Fitting a Two-Helix Minibinder to a Bacterial Cupin Domain

Our starting design is a 63-residue minibinder, two helices joined by a short loop: MTKKEKKIAKLEKSIRDTERRIRLWKEFAKTNPEDKEDIEAFVANSEERIELQKKVIKRIKAQ

It sits against a bacterial cupin domain-containing protein, a member of a family named for its barrel-like fold: MATKESIYFNGMEVRFKLDEHDTNKQMTMFECIIDAGAKMPVPHYHESFDEAIYGIEGVVTYTIDGKETEVGPGDSAFVGRGIVHGFENRTNERIKFLAVITPGIFGPAYFTEIAAVFNAGGAPDMGKIKDILMRHGLVPVMSK

Folding the sequences together gives this model.
């Protein structure tokens, strides 16, 4: 496959290995590298796709439906659609995991759009954040 | 700088940037009450991130 550029934001680096065009929308696949102390911006669930996680390096902590699960090298986890989840790196080192998305309706465009908002400086526009999340099938879990 | 010092500096910068974002979001909420709950959720998550990063810094310094 052709080289795909990394997308950086919020202490995360995302690099797609297979995008929706590579697989005729059957799946997408990306590596996620998380800096020490970084975490997902908000807990959320996926409306129409599932996520499989495979640990490559270091240990990431996922919270899936309120239950914490550590994913180290060779471990796997599954997040079905509709299930609230988040992740964070509680370690002192960068960690890496692989994510596989089925069906292939969630690709680089989400990360490019959200990174532009978070990397712009200042306080990201809440309306823009919510619009991006919803258009890409991510439903944030707001306070209470 | 040493590797240890570089890690700490990166975390400290992240904390400062996050603190600035929280302040700006709280100011925005004052004039946008319809977004207040959504902003509070993002602020709460950001505060948790800061606490996590502080714990990581303490652990690195203790090594």

Everything here, structures and outcomes alike, is computed; nobody has measured whether any of these proteins bind.

How does the starting design sit? Helix 1 lays W25 against the target's A123, P124 and M126, while its K7 and K10 form salt bridges with the target's E93 and D35. Helix 2 places F42 among the target's V42, M126, I129 and M142, and rests L52 on the target's G37, E88 and R90. Between the helices, binder D35 pairs with the target's K130. This is the first current lead, and each mutant is compared with whichever design holds that place.

1. Tell me plainly: does R21->Q, on helix 1, help or harm the binder's binding? It helps, by prediction, and the mutant becomes the current lead. Before and after, residue 21 rests against the target's P124. Elsewhere, binder R49 loses a hydrogen bond to the target's N10, which would hardly favor the change. The contacts don't explain this gain.

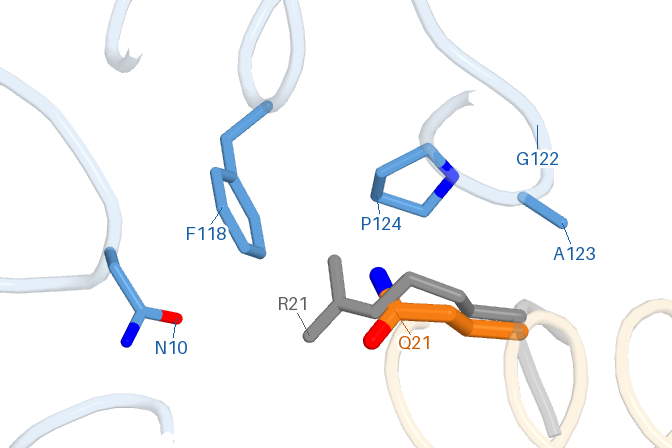
The R21->Q substitution, old side chain gray and new one orange, with target residues N10, F118, G122, A123 and P124 in blue. Here and below, any dashes link polar atoms that lie close in one sampled model; the description keeps to bonds found in a majority of the models.

2. How does W25->F, further along helix 1, change binding to the target? It erodes it, the model predicts, so the current lead stays. The tryptophan touches the target's A123, P124 and M126 and hydrogen-bonds to the backbone of P124. Phenylalanine keeps P124 and M126 but loses A123 and the hydrogen bond. The likely reason is that phenylalanine is smaller and its ring has no polar group to replace that bond.

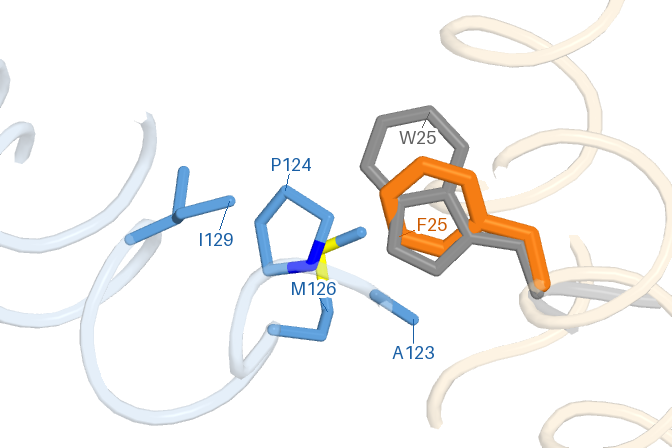
The W25->F substitution, with target residues A123, P124, M126 and I129.

3. Assume F28->Q on helix 1 and R49->Q on helix 2 are introduced together. Is binding predicted to drop? No, it's predicted to rise, and by a large margin; this mutant is the new current lead. F28 has no steady contact with the target, whereas Q28 hydrogen-bonds to the backbone of the target's M126. R49 lies against the target's K39; Q49 touches A38 and K39 and hydrogen-bonds to the backbone of K39. Perhaps it matters that glutamine is polar but uncharged, so position 49 no longer sets like charge beside a lysine. The two substitutions arrive together, so we can't divide the credit.

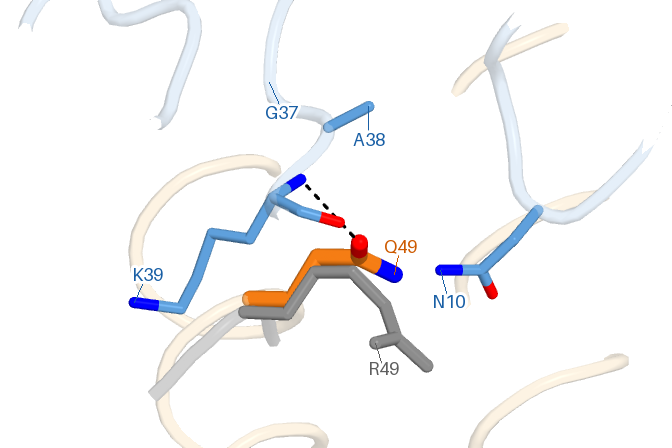
The R49->Q substitution, with target residues N10, G37, A38 and K39.

4. Does R20->E, on helix 1, raise, lower or preserve binding to the target? It preserves it, as far as the prediction can tell, and the current lead stays. Neither arginine nor glutamate has a steady contact with the target here. Even a full reversal of charge probably matters little when the side chain has no partner.

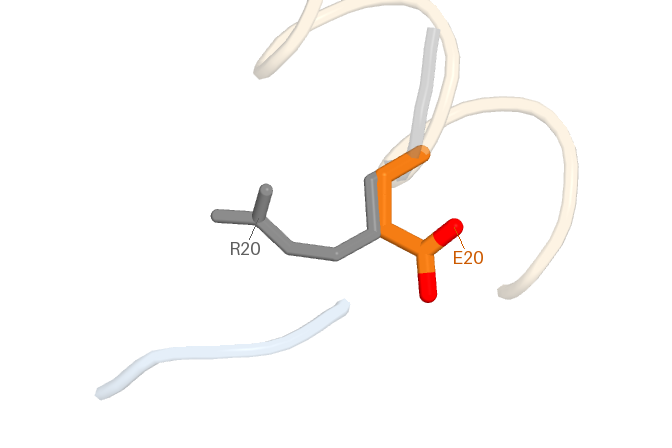
The R20->E substitution, with no target residue close enough to be drawn.

5. Now helix 2: would you say L52->D helps or harms the binder's binding? It harms it badly, according to the model, and the current lead stands. Leucine rests on the target's G37, E88 and R90. Aspartate loses those contacts and brings a negative charge close to E88, which is negative too. Repulsion, along with the lost greasy contact, is the probable cause.

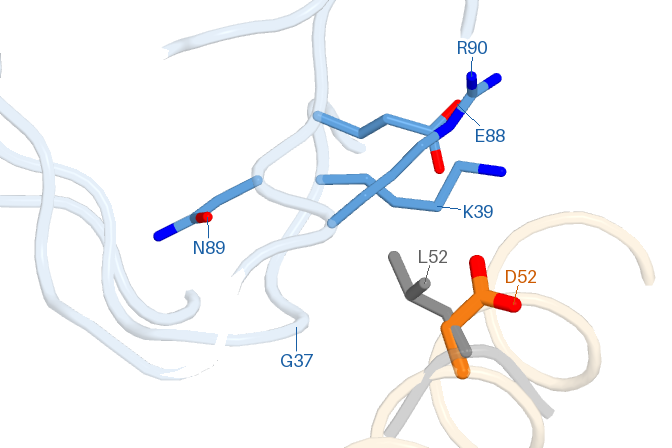
The L52->D substitution, with target residues G37, K39, E88, N89 and R90.

6. What happens to binding when K7->R, L52->E and R59->Y come together? It is eroded, by prediction, and the lead is unchanged. R7 keeps the salt bridge with the target's E93 and adds a hydrogen bond to the backbone of N92. E52 still touches the target's G37 and R90 but no longer E88. Y59 touches N92, without the hydrogen bonds R59 makes to N92 and to the backbone of R90. The losses at 52 and 59 may both contribute; this mutant cannot separate them.

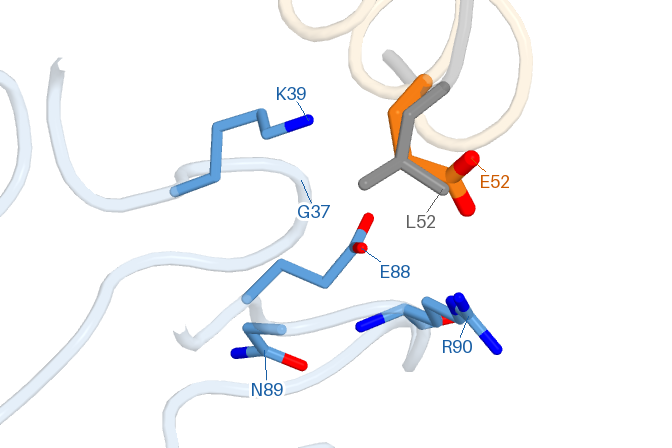
The L52->E substitution, with target residues G37, K39, E88, N89 and R90.

7. Assume R20->E, D35->Y and R59->Q are introduced. Is binding predicted to drop? No, it's predicted to rise, and this mutant becomes the current lead. Position 20 still touches nothing. In the loop, D35 has a salt bridge with the target's K130 and a contact with M126; Y35 gives up the salt bridge and spreads over M126, G127 and K130. Q59 only grazes the target's R90, so the arginine's hydrogen bonds are gone. The aromatic ring's broader contact may account for the gain, but the substitutions are not separated.

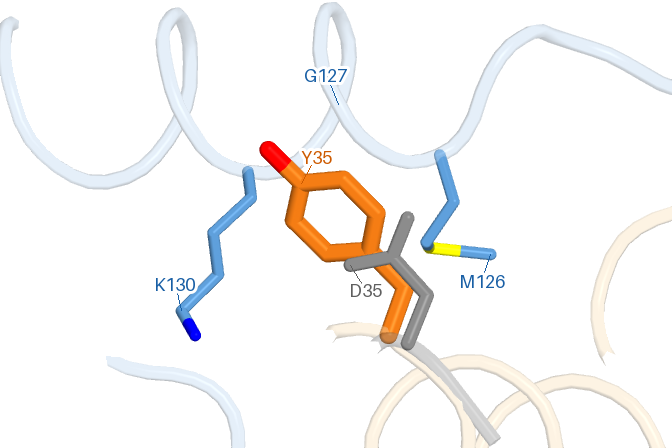
The D35->Y substitution, with target residues M126, G127 and K130.

8. Does F42->V, on helix 2, raise, lower or preserve binding to the target? It lowers it, the model predicts, and the lead holds. Phenylalanine reaches the target's V42, M126 and I129; valine reaches only V42 and M126. Both are hydrophobic, so the difference is probably size: valine is too small to fill the same space.

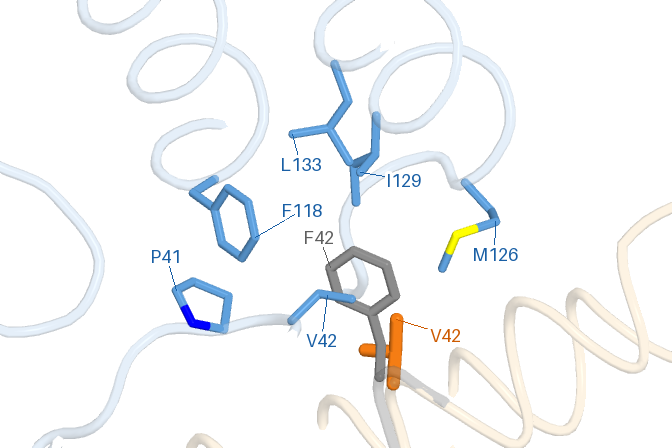
The F42->V substitution, with target residues P41, V42, F118, M126, I129 and L133.

9. Put Y35->D and V56->I into the lead: help or harm? Neither, really, by prediction, and the lead stays. D35 restores the salt bridge with the target's K130 and keeps M126, but loses G127. I56 swaps a contact with the target's T91 for one with R90, and both versions touch N92. Perhaps charge and aromatic contact are near equals at position 35, though an effect of V56->I could be masking a difference.

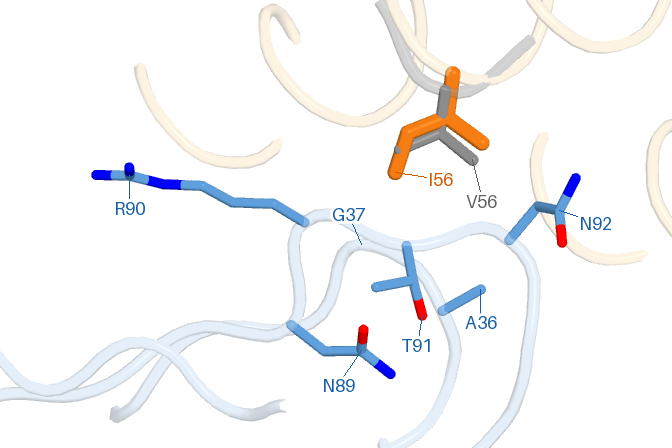
The V56->I substitution, with target residues A36, G37, N89, R90, T91 and N92.

10. How do Q21->M, Q28->Y and L52->F, taken together, change binding to the target? They erode it severely, in the model's view, and the lead is kept. M21 gains the target's F118 beside P124. Y28 touches M126 but loses the hydrogen bonds Q28 makes to the backbones of P124 and M126. F52 merely grazes G37 and E88 and loses R90. The poorer contacts at 28 and 52 are plausible causes, in unknown proportion.

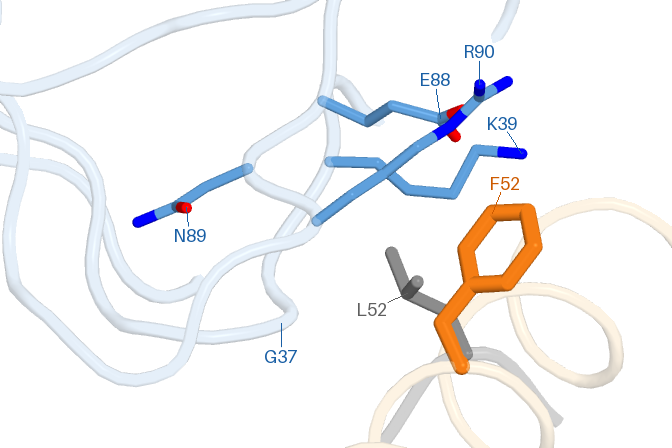
The L52->F substitution, with target residues G37, K39, E88, N89 and R90.

11. Assume W25->F, Y35->D and A41->F are introduced. Is binding predicted to drop? Yes, predicted to drop, so the lead remains. F25 again lacks the hydrogen bond to the backbone of the target's P124, and D35 trades ring contact for a salt bridge with K130. F41 gains the target's V42, P43 and V141, yet binder N45 loses its hydrogen bonds to the backbones of M40 and P41. Extra contact from a large ring apparently doesn't pay for those losses, though the blame can't be assigned.

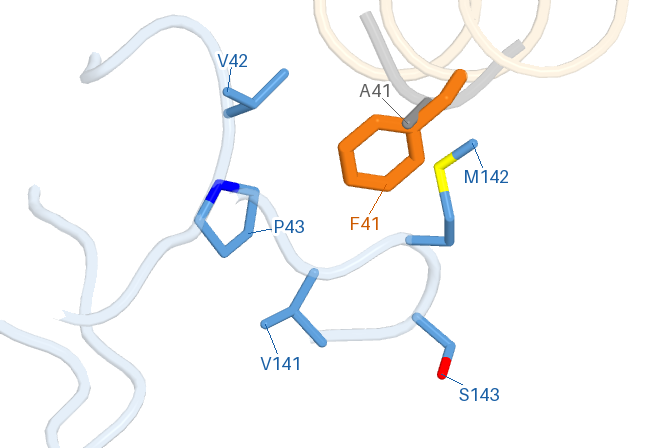
The A41->F substitution, with target residues V42, P43, V141, M142 and S143.

12. Do L24->M, Y35->D and Q49->Y raise, lower or preserve binding to the target? They lower it, by prediction, and the lead stays. M24 keeps the target's G122 but not A123. D35 makes its usual exchange. Y49 still lies against A38 and K39, but without Q49's hydrogen bond to the backbone of K39. That lost bond may be part of the cost.

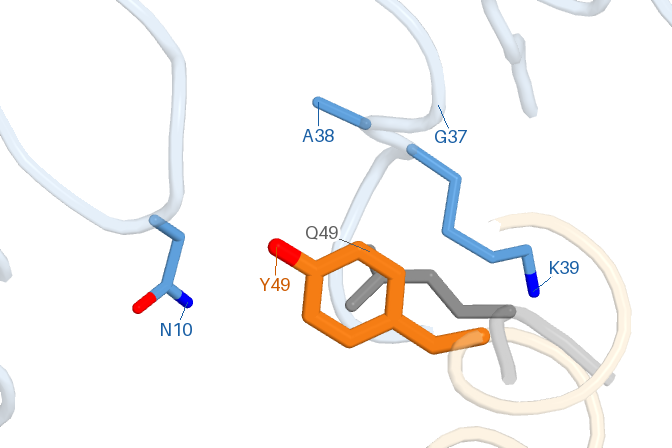
The Q49->Y substitution, with target residues N10, G37, A38 and K39.

13. Tell me about E37->R, E40->H and L52->H, all on helix 2: do they help or harm? They harm binding, the prediction says, and the lead is unmoved. Positions 37 and 40 only graze the target in the lead, and that changes little. H52 gains a hydrogen bond to the target's E88 but loses leucine's contacts with G37 and R90. One polar bond probably doesn't replace that hydrophobic contact.

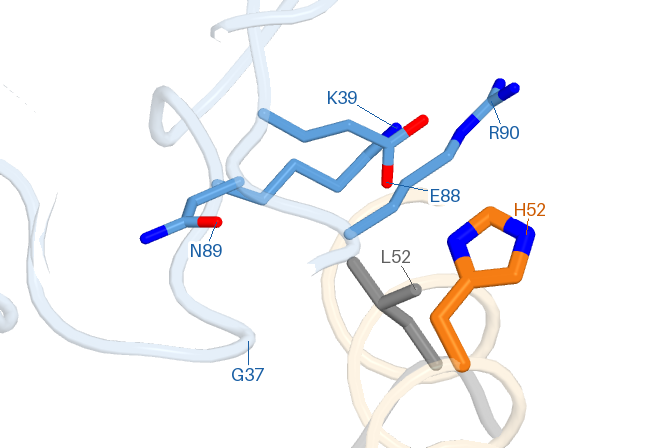
The L52->H substitution, with target residues G37, K39, E88, N89 and R90.

14. How does E48->D, on helix 2, change binding? It leaves it about as is, by prediction, and the lead stays. Glutamate touches the target's K39 and forms a salt bridge with it. Aspartate, one carbon shorter, keeps the touch but not the salt bridge. Perhaps that salt bridge contributes little.

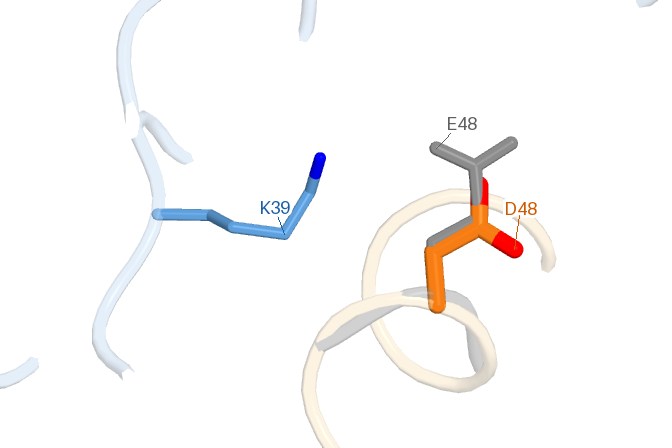
The E48->D substitution, with target residue K39.

15. Assume K3->E and Q21->R are introduced on helix 1. Is binding predicted to drop? No, it's predicted to stay level, and the lead is kept. Position 3 has no steady contact either way. R21 keeps the target's P124 and adds F118 and a hydrogen bond to N10. Those additions bring no visible gain, and the contacts don't say why.

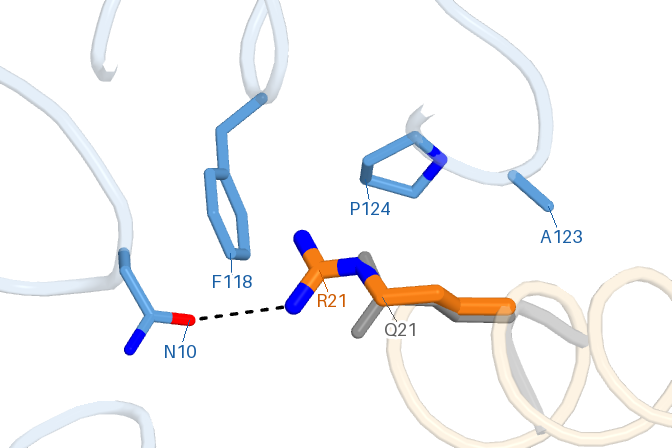
The Q21->R substitution, with target residues N10, F118, A123 and P124.

16. Do K10->N, L11->S and Q49->D raise, lower or preserve binding to the target? They lower it, the model predicts, so the lead stands. N10 on the binder loses K10's salt bridge with the target's D35, and S11 loses a faint contact with A36. D49 gains a salt bridge with the target's K39 but gives up A38 and the hydrogen bond to K39's backbone. The loss of a charge pair at position 10 is a reasonable suspect, not a proven one.

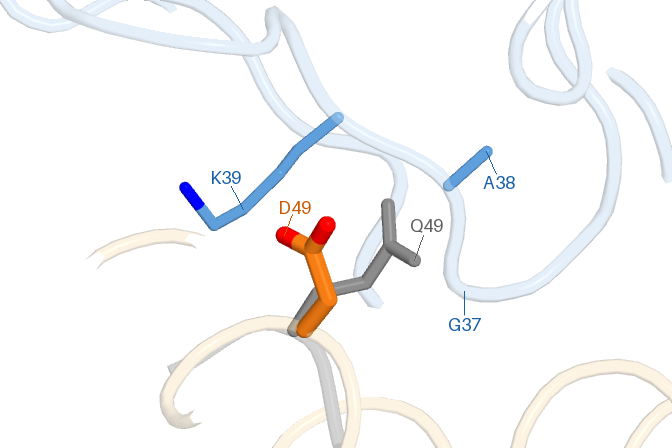
The Q49->D substitution, with target residues G37, A38 and K39.

So which design finishes best? It is the mutant that brought in E20, Y35 and Q59, on top of Q21, Q28 and Q49, and it is predicted to be far better than the start: MTKKEKKIAKLEKSIRDTEEQIRLWKEQAKTNPEYKEDIEAFVANSEEQIELQKKVIKQIKAQ

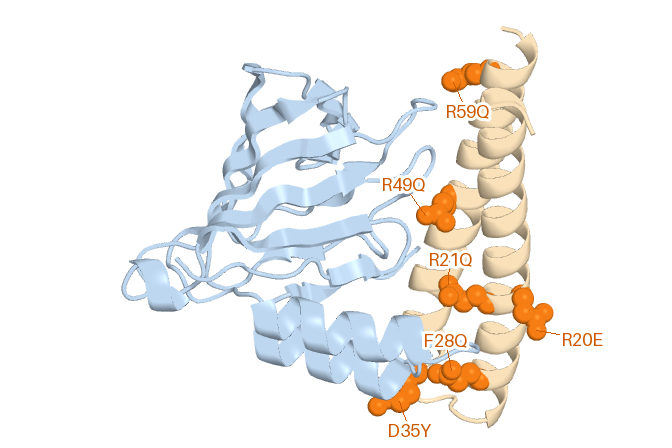
The whole final complex, target pale blue and binder pale orange, with side chains that differ from the start as orange spheres.

What, then, does this target want from a binder? The predictions favor a hydrophobic core shared by both helices. Position 25 wants tryptophan, large and able to hydrogen-bond beside the target's P124; position 42 wants phenylalanine rather than the smaller valine. Position 52 wants leucine: aspartate alone is predicted to be very costly near the target's E88, and glutamate, phenylalanine and histidine all appear in losing combinations.

Around that core, glutamine at 28 and 49 looks useful for reaching the target's backbone, though the two came in together. Lysines at 7 and 10 suit the target's acidic E93 and D35, on the evidence of their contacts more than of isolated tests. Position 35 seems to accept either an aromatic ring over M126 and K130 or an acid paired with K130. Position 48 tolerates either acid, and position 20 appears free to vary.

What should you avoid? Negative charge near E88, shrinking the large side chains at 25 and 42, and trading backbone hydrogen bonds for bulk. And don't simply count contacts: several mutants here gain some and are still predicted to bind no better.